The starting design was an antibody Fv set against a HEPN domain-containing protein from Geoalkalibacter. All structures and binding changes here were computed, not measured in a lab.

Target: MNAAAHEWLAKAREDLLAVEKLADDDDLTSIAAFHAQQCAEKSLKAVLEAHGQKVPRTHDLVRLNELVQGCVAVECDEDVLGELSTVYLEARYPSDLGLLPHGRPLPSDIARYRQAVKAIYDKISCFLEKP

Starting design: VH: QVQLQQSGPGLVKPSQTLSLTCTVAGGSISSDLYYWSWIRQPAGKGLEWIGRIYYSGSTNYNPSLKSRVTISVDTSKNQFSLRLSSVTAEDTAVYYCARNKLIARRGPTYMNVWGKGTTVTVSS VL: AIRMTQSPSSLSASVGDRVTITCQASQDIRYAINWYQQKPGKAPKLLIYVMFILRTGVPSRFSGSGFGTDFTFTISSLQPEDIATYYCQQSFSTSLTFGQGTKLEIK

The two are predicted to dock like this:
């Protein structure tokens, strides 16, 4: 695993730790979701980097997951990947979306995100550390 | 995997009420992550959203159809239904039900599962 | 109700061409736009949601962009199986609306 791929994974691990620290804070669910998105994004980009592929400048986790399938079979609920990809847009384009029904993610959403991104990180970390 | 199974008559007489049912298979209709929508498409024409329902019973309707539309949910049967009253030939269309995913309780929505459609003809 | 206007209403293109379809909203909808593909006799199929997110299994030649009122759907290299009608749809308001559709044909 080259140095750049290692750096992607190291940063992904920091994001995972942030999700774990924030998972029980009902007031910080938007921040926890953002770190979950970043954990998944950096984990998937580490695979592309390790295989000498161009790392796209995208935050679309569904697209990134499709790109890595040729290298490693990472299984994840598409709904979770799509939800997390939208969290990035909310961070980039903050505004009052007052016509939408809910608001920030629920604690149960964070639990789903945490489980999914931990599985992604663990699978990729294991795969890239193989001789 | 969630599937939407549509049922209801394909022929309705003018001035009567069109009634269609959509059954959710492989998942629960009782979820705060989804709306349940009805959409129609006259032959050779575009898609027209009719309305949607949340599992609590809260609805939103297309303003142009609102006076004639009722959408309901029966959580015990895992079903939602469309009633369109006082139909005319202009209501002849393919009718679709769809699951309308609500992103992270704050995002936009999108219709990620569709029924196969029911052709409804309004004719004497 | 938010009106969604697609352009063009129809187009013909050759295999391998870059195809661009635009959608204009009558008011600011931020990123709350989706794109659907419908083949004859079939239900619509979601391709792109939340402006840019590609649904799993949709080929990477499809993409979406835009913000506010002006949105673009692109097929980078047209394939024969892409013959369909394409619809944009806004979900900014509680009253959802579709564009009128764009019929795509192969020359």
């Amino acid at each position: 695993m080259n140095a750049a791929a290692h750096e992607w994974l190291a940063k992904a691990r920091e994001d995972l730790l942030a999700v774990e620290k924030l998972a029980d804070d009902d007031d910080l669910t938007s921040i926890a979701a953002f770190h979950a998105q970043q954990c998944a994004e950096k984990s998937l980009k580490a695979v592309l980097e390790a295989h000498g592929q161009k790392v796209p400048r995208t935050h679309d986790l569904v697209r990134l997951n499709e790109l890595v399938q040729g290298c490693v079979a990472v299984e994840c609920d598409e709904d979770v990947l799509g939800e997390l990809s939208t969290v990035y847009l909310e961070a980039r384009y903050p505004s009052d979306l007052g016509l939408l029904p809910h608001g920030r993610p629920l604690p149960s959403d964070i639990a789903r995100y945490r489980q999914a991104v931990k599985a992604i990180y663990d699978k990729i970390s294991c795969f890239l550390e193989k001789p | 995997q969630v599937q939407l199974q549509q049922s209801g008559p394909g022929l309705v007489k003018p001035s009567q009420t069109l009634s269609l049912t959509c059954t959710v298979a492989g998942g629960s209709i009782s979820s705060d992550l989804y709306y349940w929508s009805w959409i129609r498409q006259p032959a050779g024409k575009g898609l027209e959203w009719i309305g949607r329902i949340y599992y609590s019973g809260s609805t939103n309707y297309n303003p142009s159809l609102k006076s004639r539309v009722t959408i309901s949910v029966d959580t015990s049967k895992n079903q939602f239904s469309l009633r369109l009253s006082s139909v005319t030939a202009e209501d002849t269309a393919v009718y679709y039900c769809a699951r309308n995913k609500l992103i992270a309780r704050r995002g936009p929505t999108y219709m990620n599962v569709w029924g196969k459609g029911t052709t409804v003809t309004v004719s004497s | 109700a938010i009106r969604m206007t697609q352009s063009p209403s129809s187009l013909s293109a050759s295999v391998g061409d870059r195809v661009t379809i635009t959608c204009q909203a009558s008011q600011d909808i931020r990123y709350a736009i989706n794109w659907y593909q419908q083949k004859p006799g079939k239900a619509p199929k979601l391709l792109i949601y939340v402006m840019f997110i590609l649904r799993t299994g949709v080929p990477s030649r499809f993409s979406g962009s835009g913000f506010g009122t002006d949105f673009t759907f692109t097929i980078s290299s047209l394939q024969p199986e892409d013959i369909a009608t394409y619809y944009c749809q806004q979900s900014f308001s509680t009253s959802l609306t579709f564009g009128q559709g764009t019929k795509l044909e192969i020359k």

Residues are numbered sequentially along each chain; those without a VH or VL label belong to the target. CDR-H3 reached acidic D79, E83 and D109, CDR-L2 lay across D60, S85 and L89, and CDR-L1 met Y93. Each candidate was made from the best design so far, the template, and compared with it.

## Candidate 1: VH R105G

In CDR-H3, VH R105 formed a salt bridge with D109, touched H102 and L106, and made backbone hydrogen bonds to H102 and G103. The glycine candidate ranked about level, so the template stayed. Glycine held no steady contact, suggesting that the arginine's interactions brought little net gain.

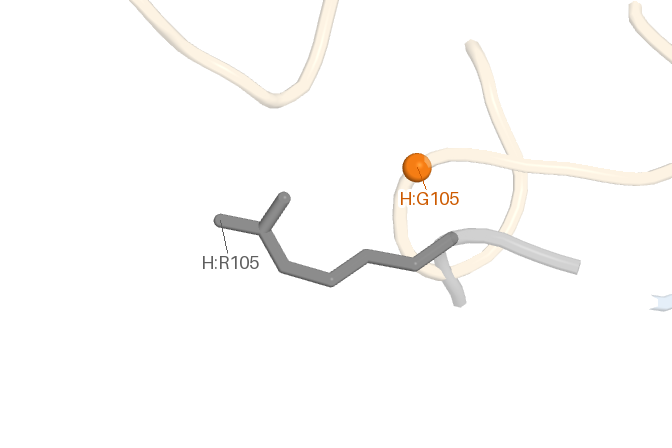
VH R105G, with the old binder overlaid on the new pose and no target residue near enough to draw; close-ups show old side chains gray, new ones orange and target residues blue. Here and below, any dashes link polar atoms that lie close in one sampled model; the text counts only contacts that most of the models share.

## Candidate 2: VL F52Y

VL F52, in CDR-L2, rested against D60 and L89. With tyrosine, the candidate was predicted to bind much more tightly and became the template. The ring kept both contacts, added H59 and hydrogen-bonded to the backbone of S85. The added hydroxyl probably anchored a ring that already fitted.

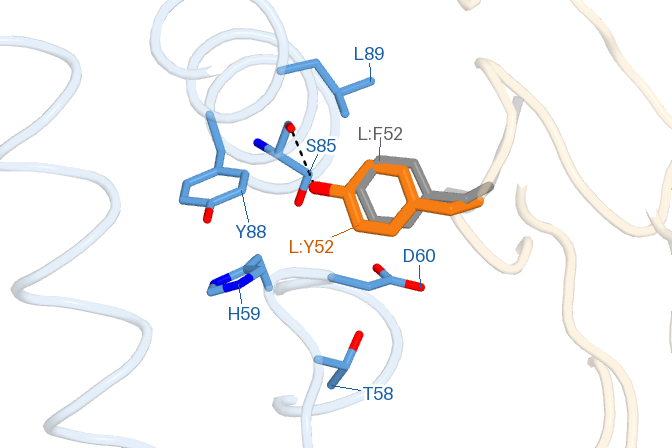
VL F52Y amid H59, D60, S85 and L89.

## Candidate 3: VH A104R

VH A104, in CDR-H3, touched E83. Arginine here was predicted to boost binding and was carried forward. It formed a salt bridge with E90, hydrogen-bonded to Y113 and lay against P105 and D109. A long, positive side chain apparently suited this acidic patch, although VH R105 lost its bridge to D109 and VH I103 its contact with E83.

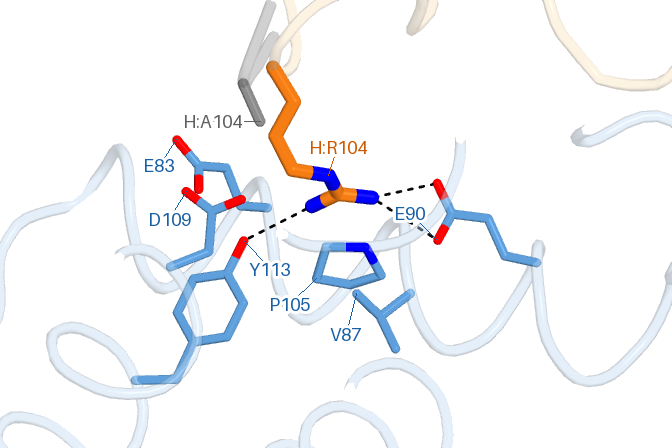
VH A104R with E83, E90, P105, D109 and Y113.

## Candidate 4: VH K101R

VH K101, also in CDR-H3, leaned on D79. The mutation left predicted binding about the same and was not kept. Arginine bridged to both D79 and E83, but VL M51 lost L89 and VL G57 lost E66, perhaps offsetting the gain.

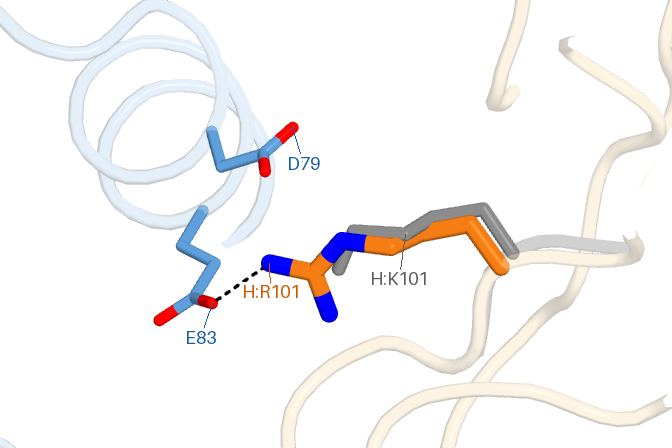
VH K101R beside D79 and E83.

## Candidate 5: VH R105T and VL T56H

VH R105 now had no steady partner, while VL T56, in CDR-L2, hydrogen-bonded to E78 through both backbone and side chain. The pair ranked lower and was dropped. The new VH threonine found no partner either, and the VL histidine kept the backbone bond but not the side-chain one. Neither mutation could be blamed individually.

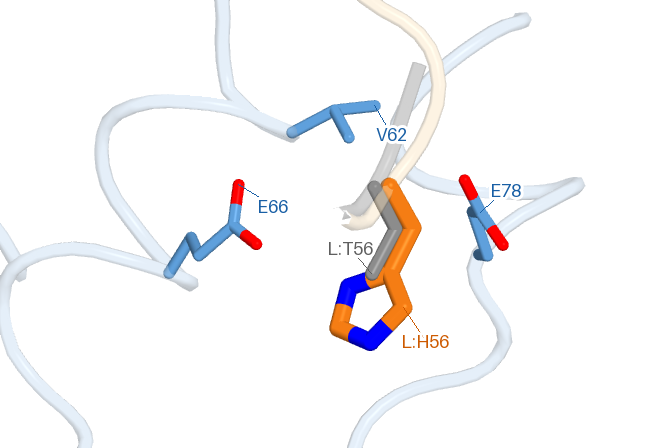
VL T56H near V62, E66 and E78.

## Candidate 6: VH I103Y

VH I103, in CDR-H3, only grazed E83 and T86. The tyrosine candidate came out far behind in the prediction. It could not be placed reliably on the target, possibly because the ring was too bulky to sit against this helix.

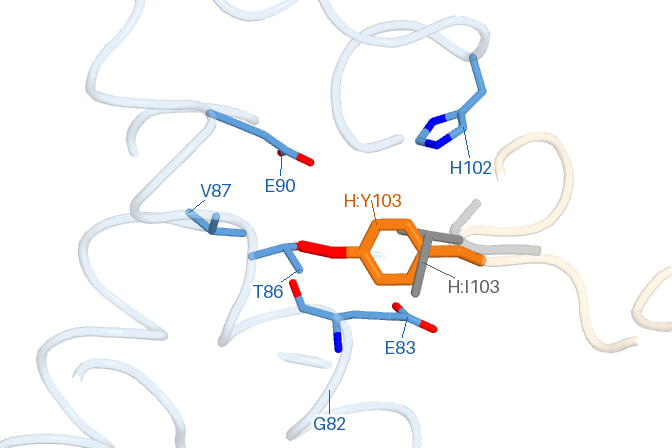
VH I103Y with G82, E83, T86, V87 and E90.

## Candidate 7: VH R105F

Phenylalanine next replaced the unengaged VH R105. This candidate was predicted to bind much more weakly. The ring reached the target's V87, R104, P105 and Y113, but neighbouring VH R104 traded its E90 salt bridge for one with D109 and came close to positively charged R112. The ring's contacts probably came at the cost of displacing that arginine.

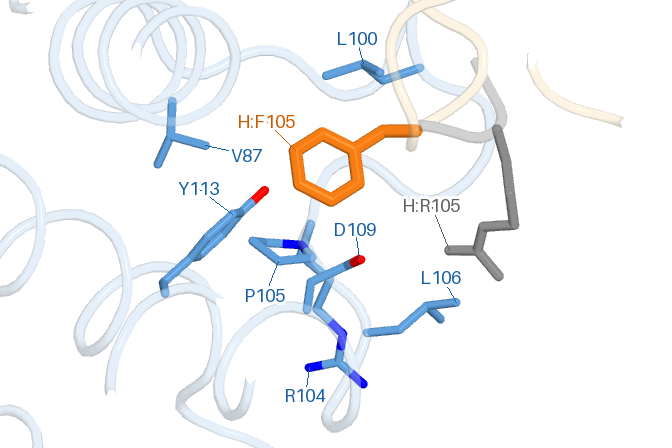
VH R105F among the target's V87, R104, P105 and Y113.

## Candidate 8: VL Y52F

VL Y52 touched H59, D60, S85 and L89 and bonded to the S85 backbone. Reverting to phenylalanine was predicted to diminish binding, so tyrosine stayed. The hydrogen bond and the H59 contact disappeared, supporting the inference that the hydroxyl mattered.

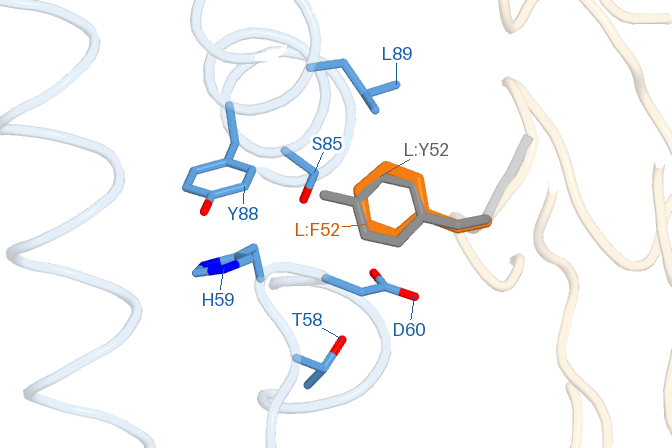
VL Y52F with H59, D60, S85 and L89.

## Candidate 9: VL R30F

In CDR-L1, VL R30 lay against Y93 and hydrogen-bonded to its backbone. The phenylalanine candidate ranked lower and was set aside. Its ring met L99 and P101 instead, nonpolar contacts that seemingly could not make up for the lost hold on Y93.

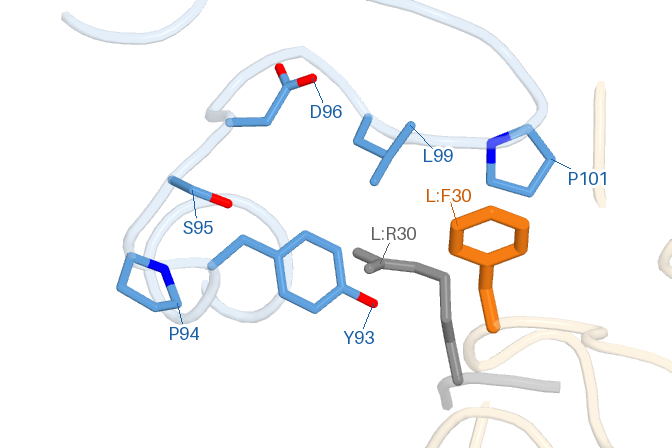
VL R30F near Y93, L99 and P101.

## Candidate 10: VL Y49R and VL I53L

Framework residue VL Y49 brushed V62, E78 and G82, while VL I53, in CDR-L2, nestled against D60, V62 and S85. Together the mutations ranked far lower. No trustworthy binding pose emerged, leaving it unclear whether the new charge, the altered branching or both were responsible.

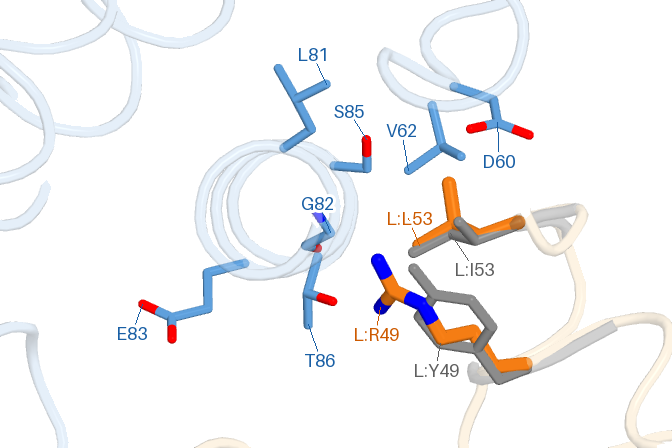
VL Y49R and VL I53L, overlaid on the earlier design's pose near D60, V62, G82 and S85.

## Candidate 11: VH R105G

Glycine was tried again, now on a template in which VH R105 lacked steady contacts. It came out ahead in the prediction and was adopted. Glycine itself held nothing, but VH R106 gained H102, and the backbones of VL S60 and VL F62 bonded to R63. With VH R104 occupying the acidic patch, shedding an idle neighbouring arginine may have let the loop settle.

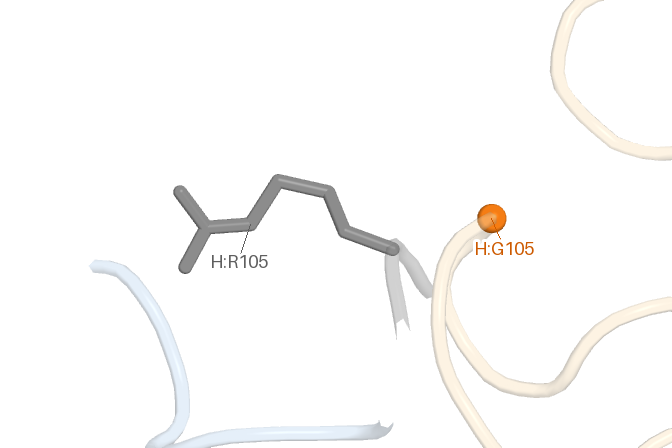
VH R105G, with the old binder overlaid on the new pose and no target residue close enough to show.

## Candidate 12: VH K101R

In the new template, VH K101 formed a salt bridge with D79. This time arginine was predicted to diminish binding sharply, and lysine stayed. Arginine again bridged D79 and E83, but VH R104 lost D109 and VH R106 lost H102. In both attempts the extra bridging accompanied losses elsewhere, suggesting that the larger charged group shifted the fit.

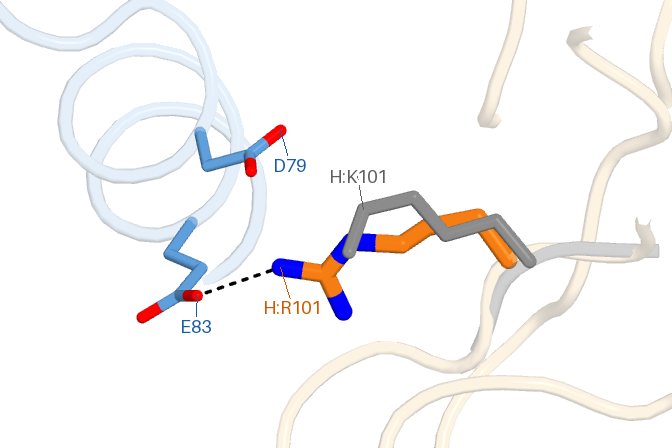
VH K101R next to D79 and E83.

## Candidate 13: VL L54H and VL T56V

In CDR-L2, VL L54 touched R63 and bonded through its backbone to D60, while VL T56 held E78. The pair was predicted to bind more tightly and became the template. Histidine added a side-chain hydrogen bond to D60, and valine kept the backbone bond to E78. The new bond may have outweighed the loss of threonine's side-chain bond and the two backbone bonds to R63, though neither mutation was tested alone.

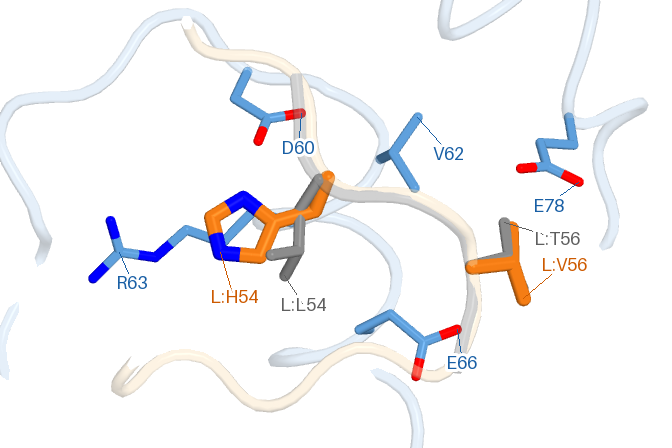
VL L54H and VL T56V with D60, R63 and E78.

## Candidate 14: VL Y52H

VL Y52 now bonded to the backbones of both H59 and S85 while touching D60 and L89. The histidine candidate ranked far lower. It retained only L89, and VL H54 lost its side-chain bond to D60. The smaller ring was probably too short to span the site.

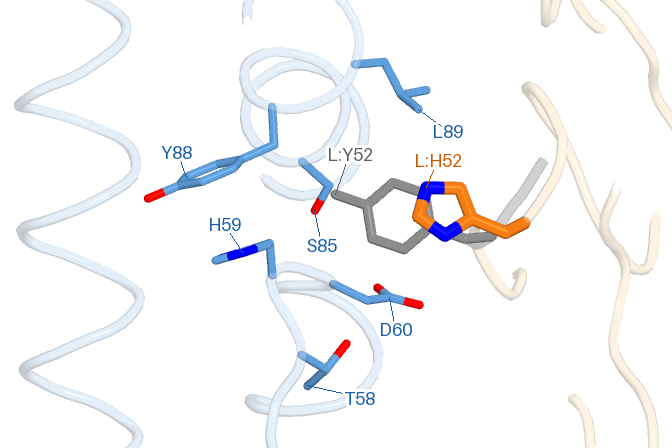
VL Y52H amid H59, D60, S85 and L89.

## Candidate 15: VL V56K

VL V56 rested on E78 and bonded to it through the backbone. Lysine made no clear difference to predicted binding, so valine stayed. Both contacts persisted and no salt bridge formed, suggesting that the backbone did most of the work here.

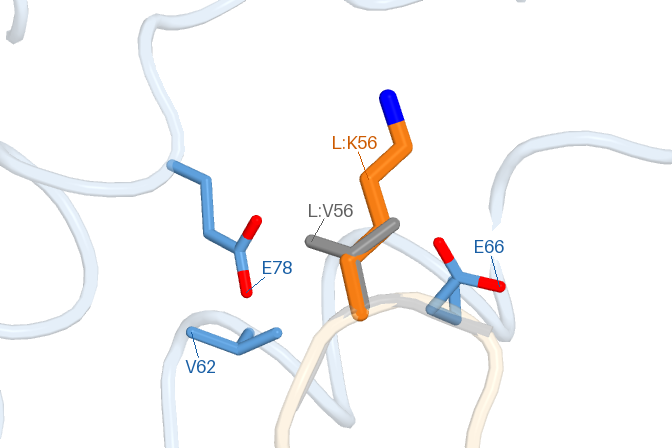
VL V56K near V62, E66 and E78.

## Candidate 16: VL V50S

VL V50, in CDR-L2, lightly touched T86 and L89. The serine candidate fell far behind in the prediction and was discarded. Serine hydrogen-bonded to T86, but VL Y52 lost its bond to H59 and VL Y31 lost Y93. Valine may have helped position those tyrosines.

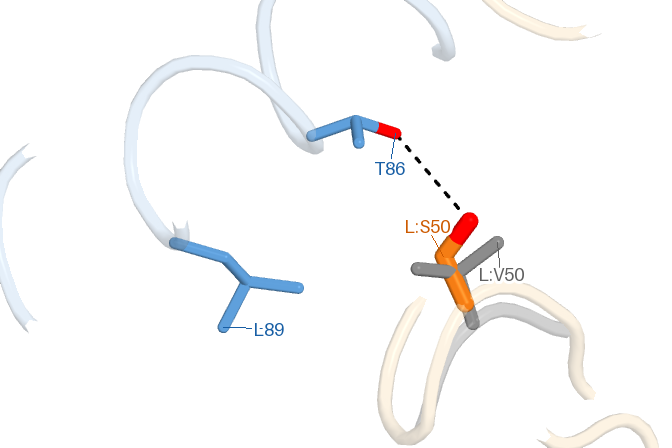
VL V50S beside T86 and L89.

## The resulting design

Candidate 13 was the best overall, carrying VH A104R and R105G with VL F52Y, L54H and T56V. It ranked far above the start, with a confidently predicted interface.

Final design: VH: QVQLQQSGPGLVKPSQTLSLTCTVAGGSISSDLYYWSWIRQPAGKGLEWIGRIYYSGSTNYNPSLKSRVTISVDTSKNQFSLRLSSVTAEDTAVYYCARNKLIRGRGPTYMNVWGKGTTVTVSS VL: AIRMTQSPSSLSASVGDRVTITCQASQDIRYAINWYQQKPGKAPKLLIYVMYIHRVGVPSRFSGSGFGTDFTFTISSLQPEDIATYYCQQSFSTSLTFGQGTKLEIK

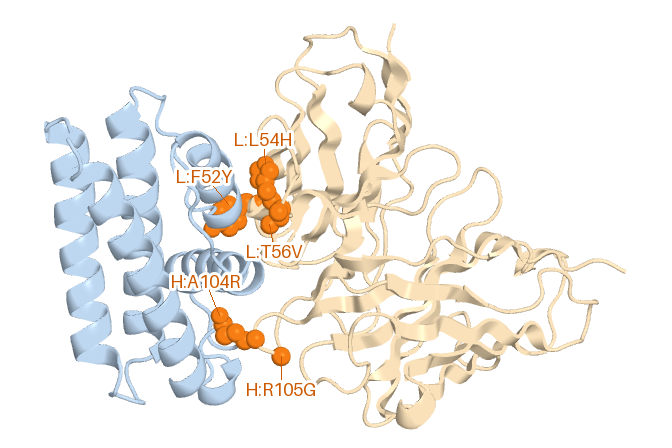
The final complex, with the target pale blue, the binder pale orange and the changed side chains as orange spheres.

The predictions favored a tyrosine at VL 52, spanning the H59–D60 loop and helical S85 and L89, over phenylalanine or histidine. They favored arginine at VH 104 to reach E90, with glycine beside it at VH 105, lysine at VH 101 by D79, and arginine at VL 30 for the Y93 backbone. Histidine at VL 54, bonding to D60, was favored alongside valine at VL 56, where lysine served about equally well.

They disfavored aromatic bulk at VH 103 and VH 105, serine in place of nonpolar VL V50, and the paired VL Y49R and I53L. On this target, a new salt bridge or hydrogen bond was no assurance of better predicted binding when neighbouring residues lost their hold.